Researcher: How does a binder cover a hydrophobic stretch of helix while accommodating the lysines and glutamines around it? That is the problem at this site on SsrA-binding protein from an unclassified Candidatus Omnitrophota.

The target is: METKTLATNKRAGLRYEFLDKFEAGIELRGSEVKSLRQSKVDLSDSFVRIDNGEAFIHNLHISPYKQASYENVSPLRIRKILLHKQEIIKLFAKMKQKSLTIIPLSLYFNQTGRVKLNLALAKGRRLYDQREKIKKKEFLARMQKIGVNKRM

The starting minibinder, of 94 residues, is: GPLTPEERREQENDVELVLQLTEEYVEENPDISEDEALDYLIELILFVLEMYGVSIDVIIEVLEEGIEEIEEEGGSPVFLRAVKRALKKVRKRQ

The predicted pose of the binder on its target:
């Protein structure tokens, strides 16, 4: 069985600099897998967090399976990421050294028919532009020299 | 509850990984202080405890008991400071 890509995070490279990439599993309900076979998934706002020694993906949108009347599964429910304990430790260690995030790059069926995520440990690019704007605003605020008059 | 022998071995392996990661961090960052290195190590150790289901209340107890033992035995002042910083951080998470 060949791999089949289901979704990609097309704008991830615009927002993030990727430091490391790795594969992980994901815990899914049967109806979610059916929706994925129809490529009804959106990664664009999704991210992974490590909570209490486990990893979870947030804001992963999987549309409800239309033929089911049991729509009790939220499209945006939080889903557990399947990684070995030592992989999670290594990720946490790197994130503690730096201000990093984990974002999904793609979602696919692997060779055995299981759903996998390609994840990236990433650093935000928008910080560069925002820091320059903040520095300019702070400089201009100081130049609006109420302090010059106060020092009289 | 008490750890099984298998769980103890797994935890020991993960602690050894934490020590290796901390050594790598220090090697890659030769200017970091002992305080910074110990903060990193302790935080990673606490993360491993959390992975094994140790509650925040038990972590606080362990840190408090550790502080008392270090103070009674006259242990490393640098290590004592780091454990106290860790305890302060963990209490804020309650």

Modeller: The structures and binding effects here all come from computation, so take them as plausible guesses rather than measurements. The binder's second helix lays Leu44, Phe47, Val48 and Met51 across a patch around target Ile89, Phe92 and Ala93. Its first helix runs alongside, meeting target Gln86, Ile89, Lys90 and Gln97.

Researcher: What does L21P do in the first helix?

Modeller: It underperforms the starting design in silico. Leu21 rests against target Lys90, whereas the variant cannot be placed reliably. Proline lacks the backbone NH that a helix needs, so it may disturb the fold as well as that contact.

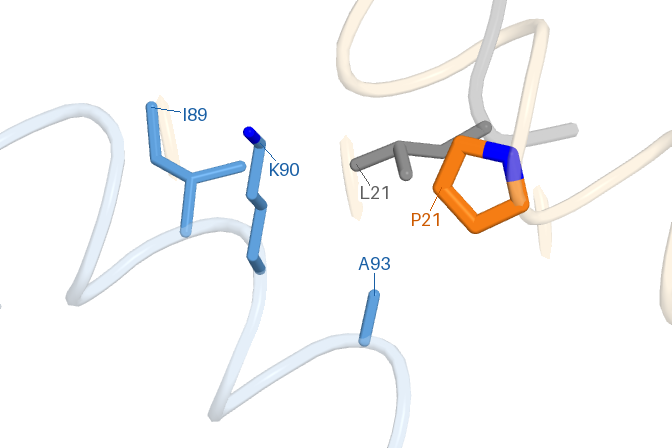
L21P near target Ile89, Lys90 and Ala93, with the old side chain gray, the new one orange and target residues blue. Each close-up shows one of several predicted models, with close polar atoms joined by dashes; the description keeps to bonds found in a majority of the models.

Researcher: And Y25M, a turn further along?

Modeller: Predicted binding is reduced. Tyr25 lies against target Gln97, and with methionine the binding mode becomes uncertain. A flexible chain may replace that flat ring poorly.

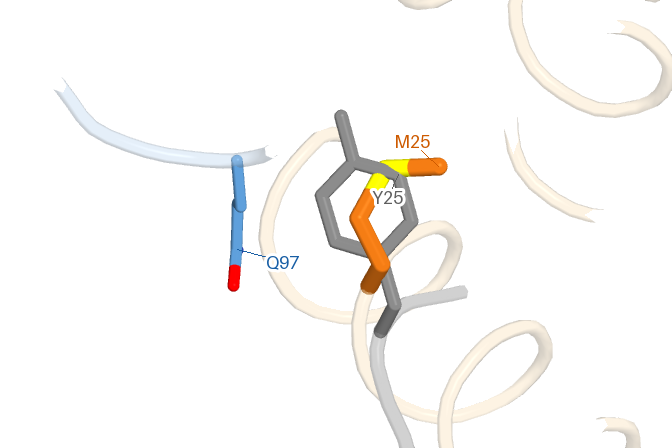
Y25M beside target Gln97.

Researcher: What about E43D in the second helix?

Modeller: It is predicted to be damaging, so the starting design remains the incumbent, our best so far. Glu43 forms a salt bridge with target Lys96. Aspartate keeps the charge with less reach, which may matter, though there is no dependable pose to inspect.

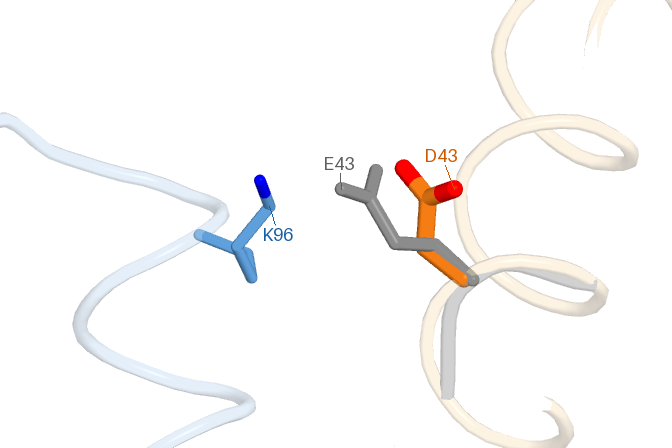
E43D laid onto the earlier design's pose, beside target Lys96.

Researcher: How does F47L fare in the same helix?

Modeller: It outperforms the incumbent in silico and is carried forward. Phe47 touches target Ile50, Gly53, Ile88, Ile89 and Phe92, of which leucine keeps only Ile89 and Phe92. The binder repositions, and its Arg93 gains a hydrogen bond to target Asn52. Perhaps the smaller hydrophobic side chain lets the helix settle better.

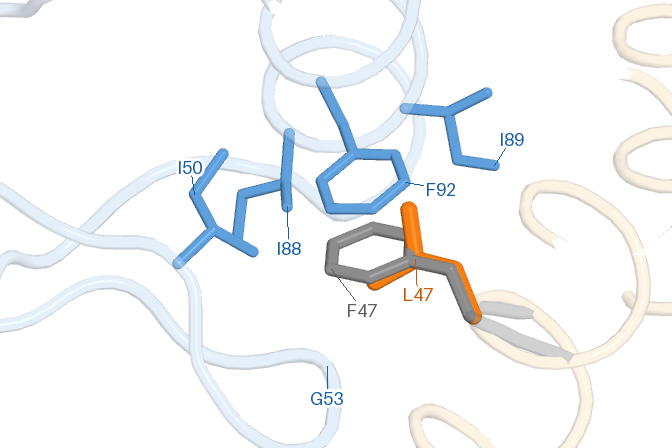
F47L with the old binder laid onto the new pose, among target Ile50, Gly53, Ile88, Ile89 and Phe92.

Researcher: What does E43D do on this new background?

Modeller: Again predicted binding is reduced. Aspartate preserves the salt bridge to target Lys96 but loses glutamate's contact with target Phe92, and the pose moves. This suggests that length matters as well as charge.

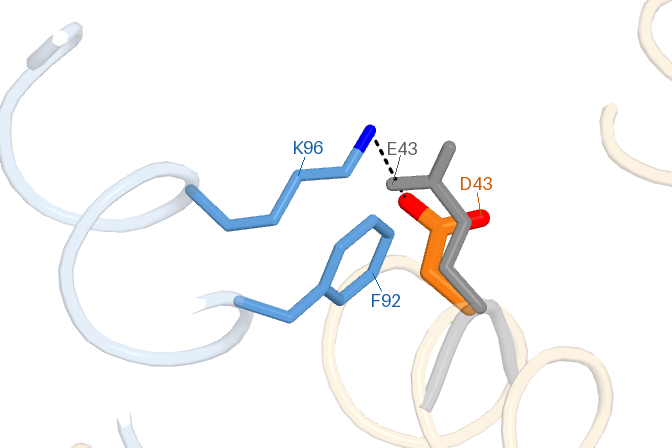
E43D beside target Phe92 and Lys96.

Researcher: Suppose Y40F in the second helix comes with K89E in the fourth?

Modeller: The pair is predicted to be advantageous, and both join the incumbent. Phe40 drops the hydroxyl but still meets target Ala93 and Gln97, in an altered pose. Binder position 89 has no consistent target contact as lysine or glutamate. The contacts don't explain the gain, and neither mutation can be credited alone.

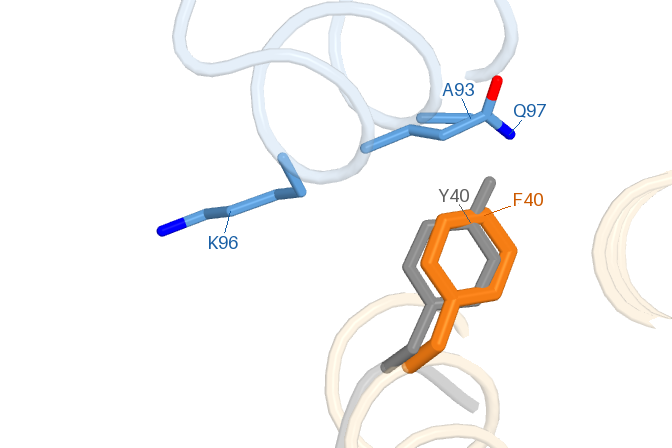
Y40F near target Ala93, Lys96 and Gln97.

Researcher: And V18I in the first helix, with L47P?

Modeller: That variant underperforms badly in silico. Binder position 18 only grazes target Ile89 either way, while Pro47 keeps target Phe92 but loses Ile89. Despite new contacts elsewhere, binder Phe40 leaves target Ala93, Val48 leaves target Ile89, and Glu43 loses its bridge to target Lys96. Proline distorting the central helix is the likely cause, though it is not tested alone.

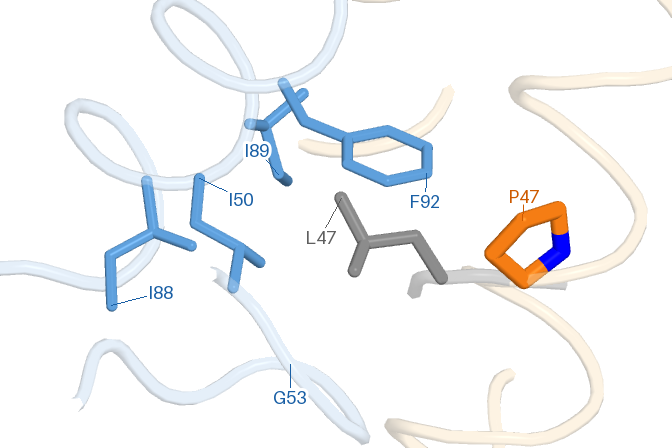
L47P among target Ile50, Gly53, Ile88, Ile89 and Phe92.

Researcher: What happens with Q11L in the first helix?

Modeller: Predicted binding is greatly improved, making this the incumbent. Neither glutamine nor leucine holds a contact with the target, so the effect appears indirect, perhaps through helix stability or internal packing. Binder Ile42 and Glu43 now reach target Phe139, and binder Glu7 pairs with target Arg151. The hydrogen bond from binder Arg93 to target Asn52 disappears.

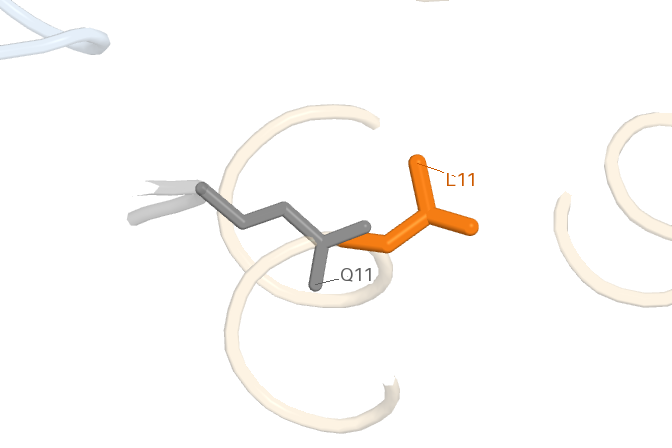
Q11L with the old binder laid onto the new pose and no target residue close enough to draw.

Researcher: And P2Y, in the N-terminal loop?

Modeller: Predicted binding is essentially unchanged, and the incumbent stays. Pro2 brushes target Arg151 and Met152, while tyrosine finds no lasting partner. Binder Leu46 loses target Met143 and binder Val58 loses target Met152, apparently at little cost.

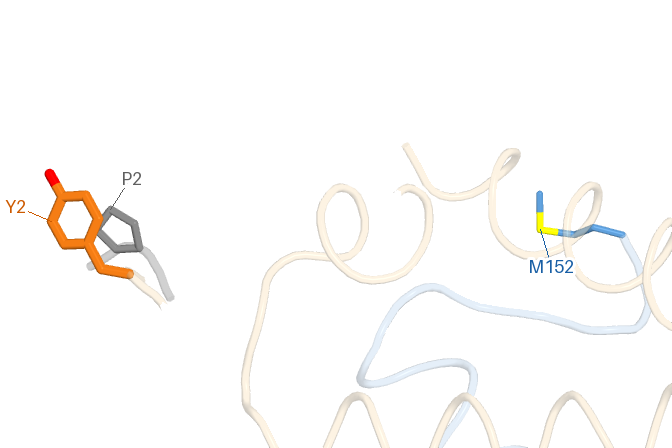
P2Y near target Met152.

Researcher: What about E43L with M51D, both in the second helix?

Modeller: Together they are predicted to be severely damaging. In the incumbent, Glu43 forms salt bridges with target Lys96 and Arg142, and Met51 nestles against target Gly53, Lys85, Ile88 and Ile89. The variant has no trustworthy pose. It removes a paired charge and puts another on a largely nonpolar surface, and either could be responsible.

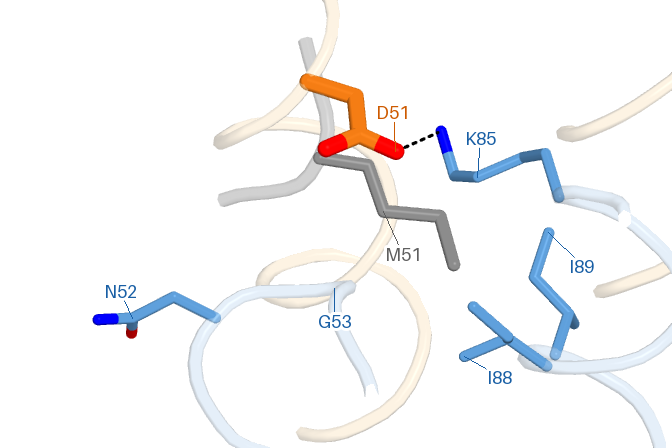
M51D among target Asn52, Gly53, Lys85, Ile88 and Ile89.

Researcher: How does E50M, also in that helix, compare?

Modeller: It underperforms by a wide margin in silico. Methionine still touches target Asn52 but cannot replace glutamate's salt bridge to target Arg142. The binder shifts, gaining contacts with target Phe92 and Gly53 while losing packing on Phe139 and the bridge to Arg151. The acid may help hold its orientation.

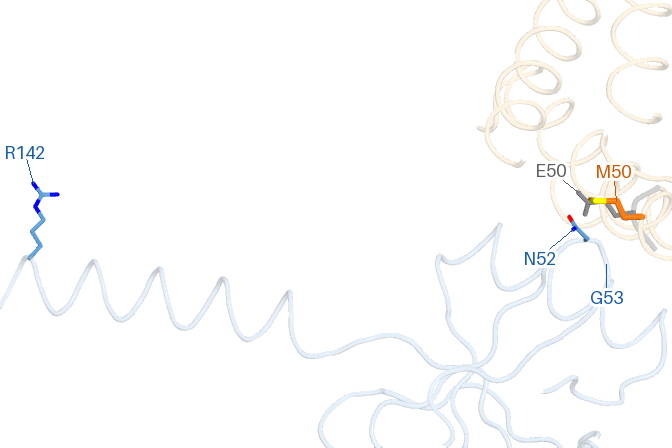
E50M near target Asn52, Gly53 and Arg142.

Researcher: And M51D by itself?

Modeller: Predicted binding is sharply reduced, so this mutation needs no help from E43L to do harm. No reliable pose emerges. A short, charged side chain is probably ill suited to covering target Ile88 and Ile89 as methionine does, even with target Lys85 nearby.

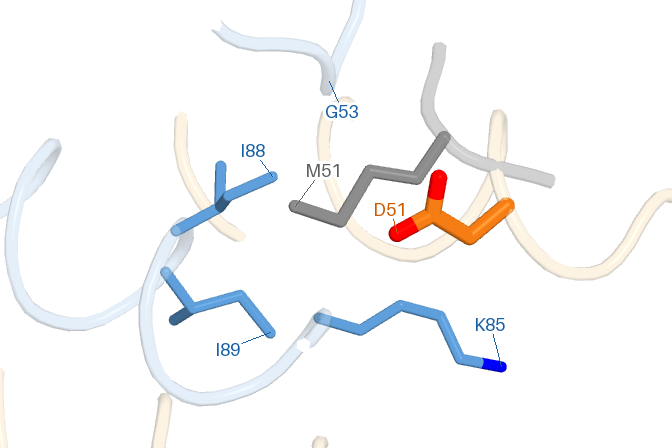
M51D beside target Gly53, Lys85, Ile88 and Ile89.

Researcher: What of L17S in the first helix with Y52W in the second?

Modeller: The pair is predicted to be tolerated, but is not kept. Serine trades leucine's packing against target Gln86, Ile89 and Lys90 for a hydrogen bond to Gln86. Trp52 lies against target Lys85 as tyrosine does, and binder Leu21 gains target Ala93. The mutations could each be neutral or could offset each other.

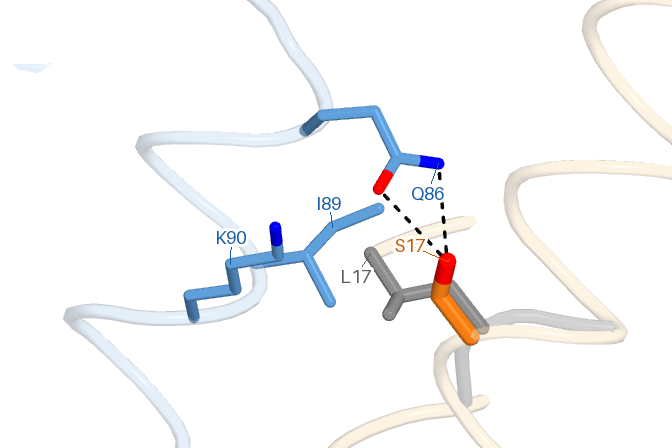
L17S beside target Gln86, Ile89 and Lys90.

Researcher: What does E50T do?

Modeller: It is predicted to be highly damaging. Like methionine, threonine retains target Asn52 and forfeits the bridge to target Arg142, and the binder again shifts and loses contacts with target Phe139 and Arg151. Similar results from such different side chains point to the missing charge.

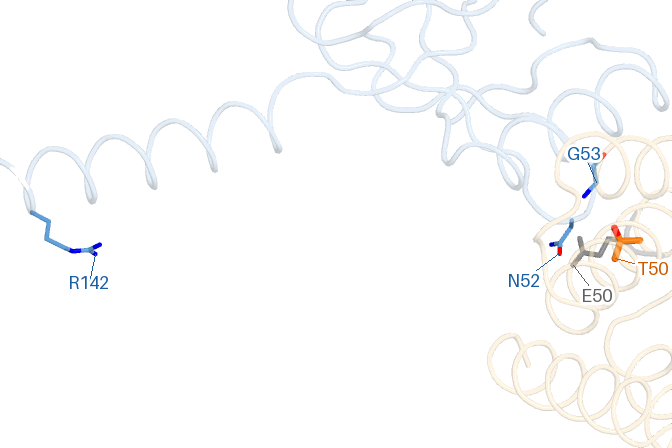
E50T near target Asn52, Gly53 and Arg142.

Researcher: And G1S at the N-terminus, with Y52L?

Modeller: This variant underperforms in silico. Ser1 loses glycine's faint touch on target Arg151 and Met152, while Leu52 still meets target Lys85. Packing is gained on target Phe139 and Ile146, but binder Val48 leaves target Ile89, and hydrogen bonds to target Arg142 and Arg151 disappear. The blame cannot be divided between the mutations.

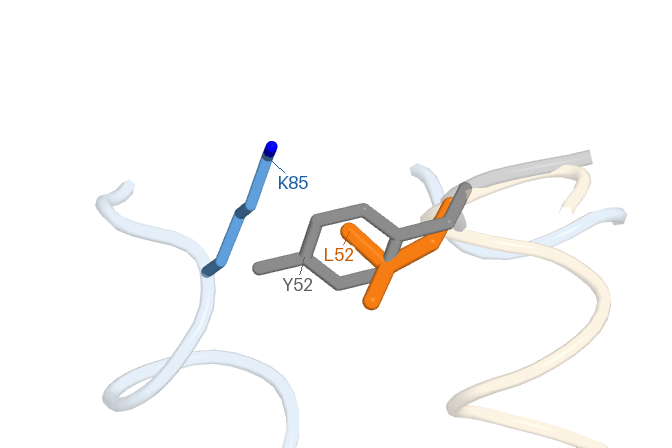
Y52L beside target Lys85.

Researcher: How about E7V in the first helix?

Modeller: Predicted binding is about the same, so the incumbent stands. Valine gives up the salt bridge to target Arg151, and binder Gly53 and Ser55 lose their backbone hydrogen bonds to that residue. These links therefore seem dispensable.

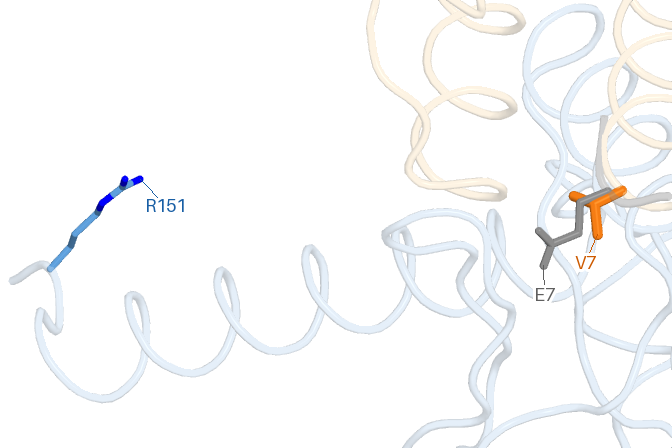
E7V near target Arg151.

Researcher: What if E43A is combined with L47F?

Modeller: Predicted binding is greatly reduced. Alanine still touches target Lys96 but loses the salt bridges and the contact with target Phe139. Phe47 regains its original broad footprint, and the pose changes. Earlier variants suggest that both mutations could contribute, but their shares are unknown.

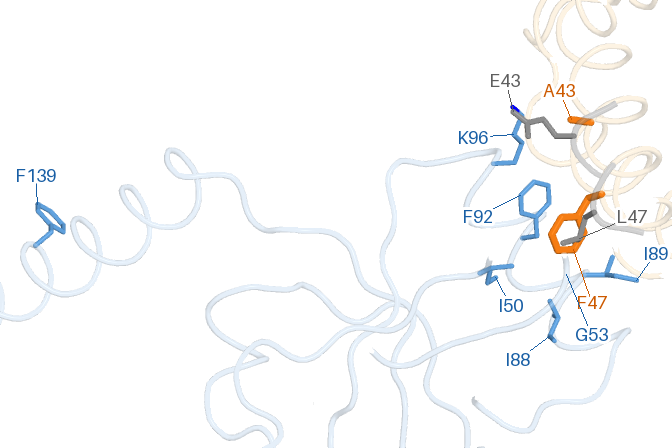
L47F and E43A among target Ile50, Gly53, Ile88, Ile89, Phe92, Lys96 and Phe139.

Researcher: And L3K, in the N-terminal loop?

Modeller: It is predicted to be damaging. Leu3 skims target Arg151 and Met152, whereas lysine makes no persistent contact. Binder Glu7 and Gly53 lose their links to target Arg151, and binder Glu43 its backbone hydrogen bond to target Arg142. Charge repulsion is possible, but E7V suggests that losing the Arg151 links is not explanation enough.

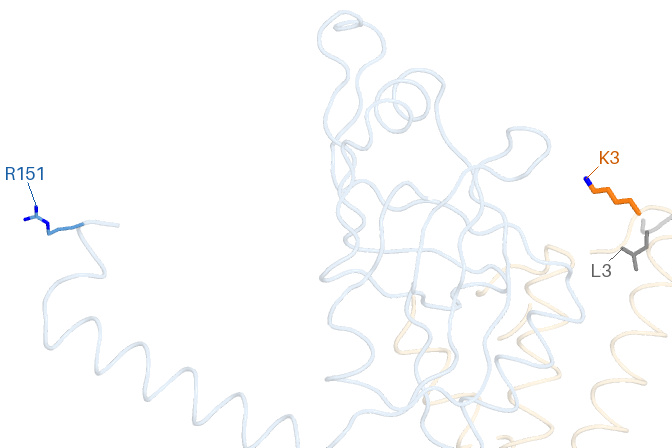
L3K near target Arg151.

Researcher: Which design is best overall?

Modeller: The one carrying Q11L, Y40F, F47L and K89E. It far outperforms the start in silico, and its interface is predicted with confidence.

Its sequence is: GPLTPEERRELENDVELVLQLTEEYVEENPDISEDEALDFLIELILLVLEMYGVSIDVIIEVLEEGIEEIEEEGGSPVFLRAVKRALKEVRKRQ

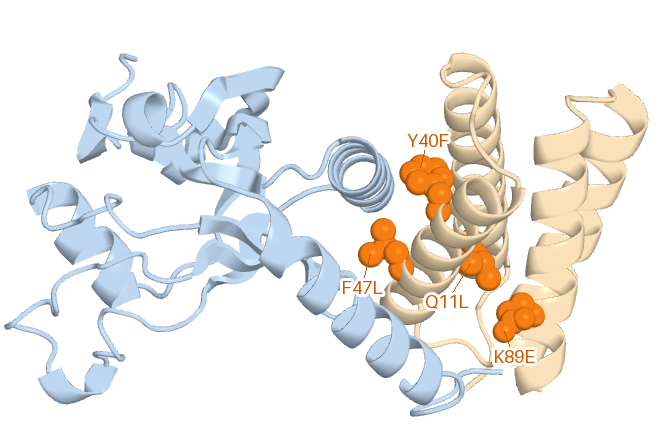
The final complex, with the target pale blue, the binder pale orange and side chains that differ from the start as orange spheres.

Researcher: So what does this target want from a binder?

Modeller: The predictions favor an intact second helix with a hydrophobic face over target Ile88, Ile89, Phe92 and Ala93. Binder Phe40, Leu44, Leu47, Val48 and Met51 supply it, with leucine preferred to phenylalanine at 47. Beside that face they favor glutamates, at binder position 43 for target Lys96 and Arg142, and at 50 for target Arg142. Binder Ile42 and Leu46 extend the modelled packing to target Phe139, Met143 and Ile146.

In the binder's first helix, they favor keeping Leu21 and Tyr25, and placing leucine at 11 even though it sits off the interface. They argue against proline in either helix, aspartate at 51, a shorter side chain at 43, an uncharged one at 50, and lysine at 3.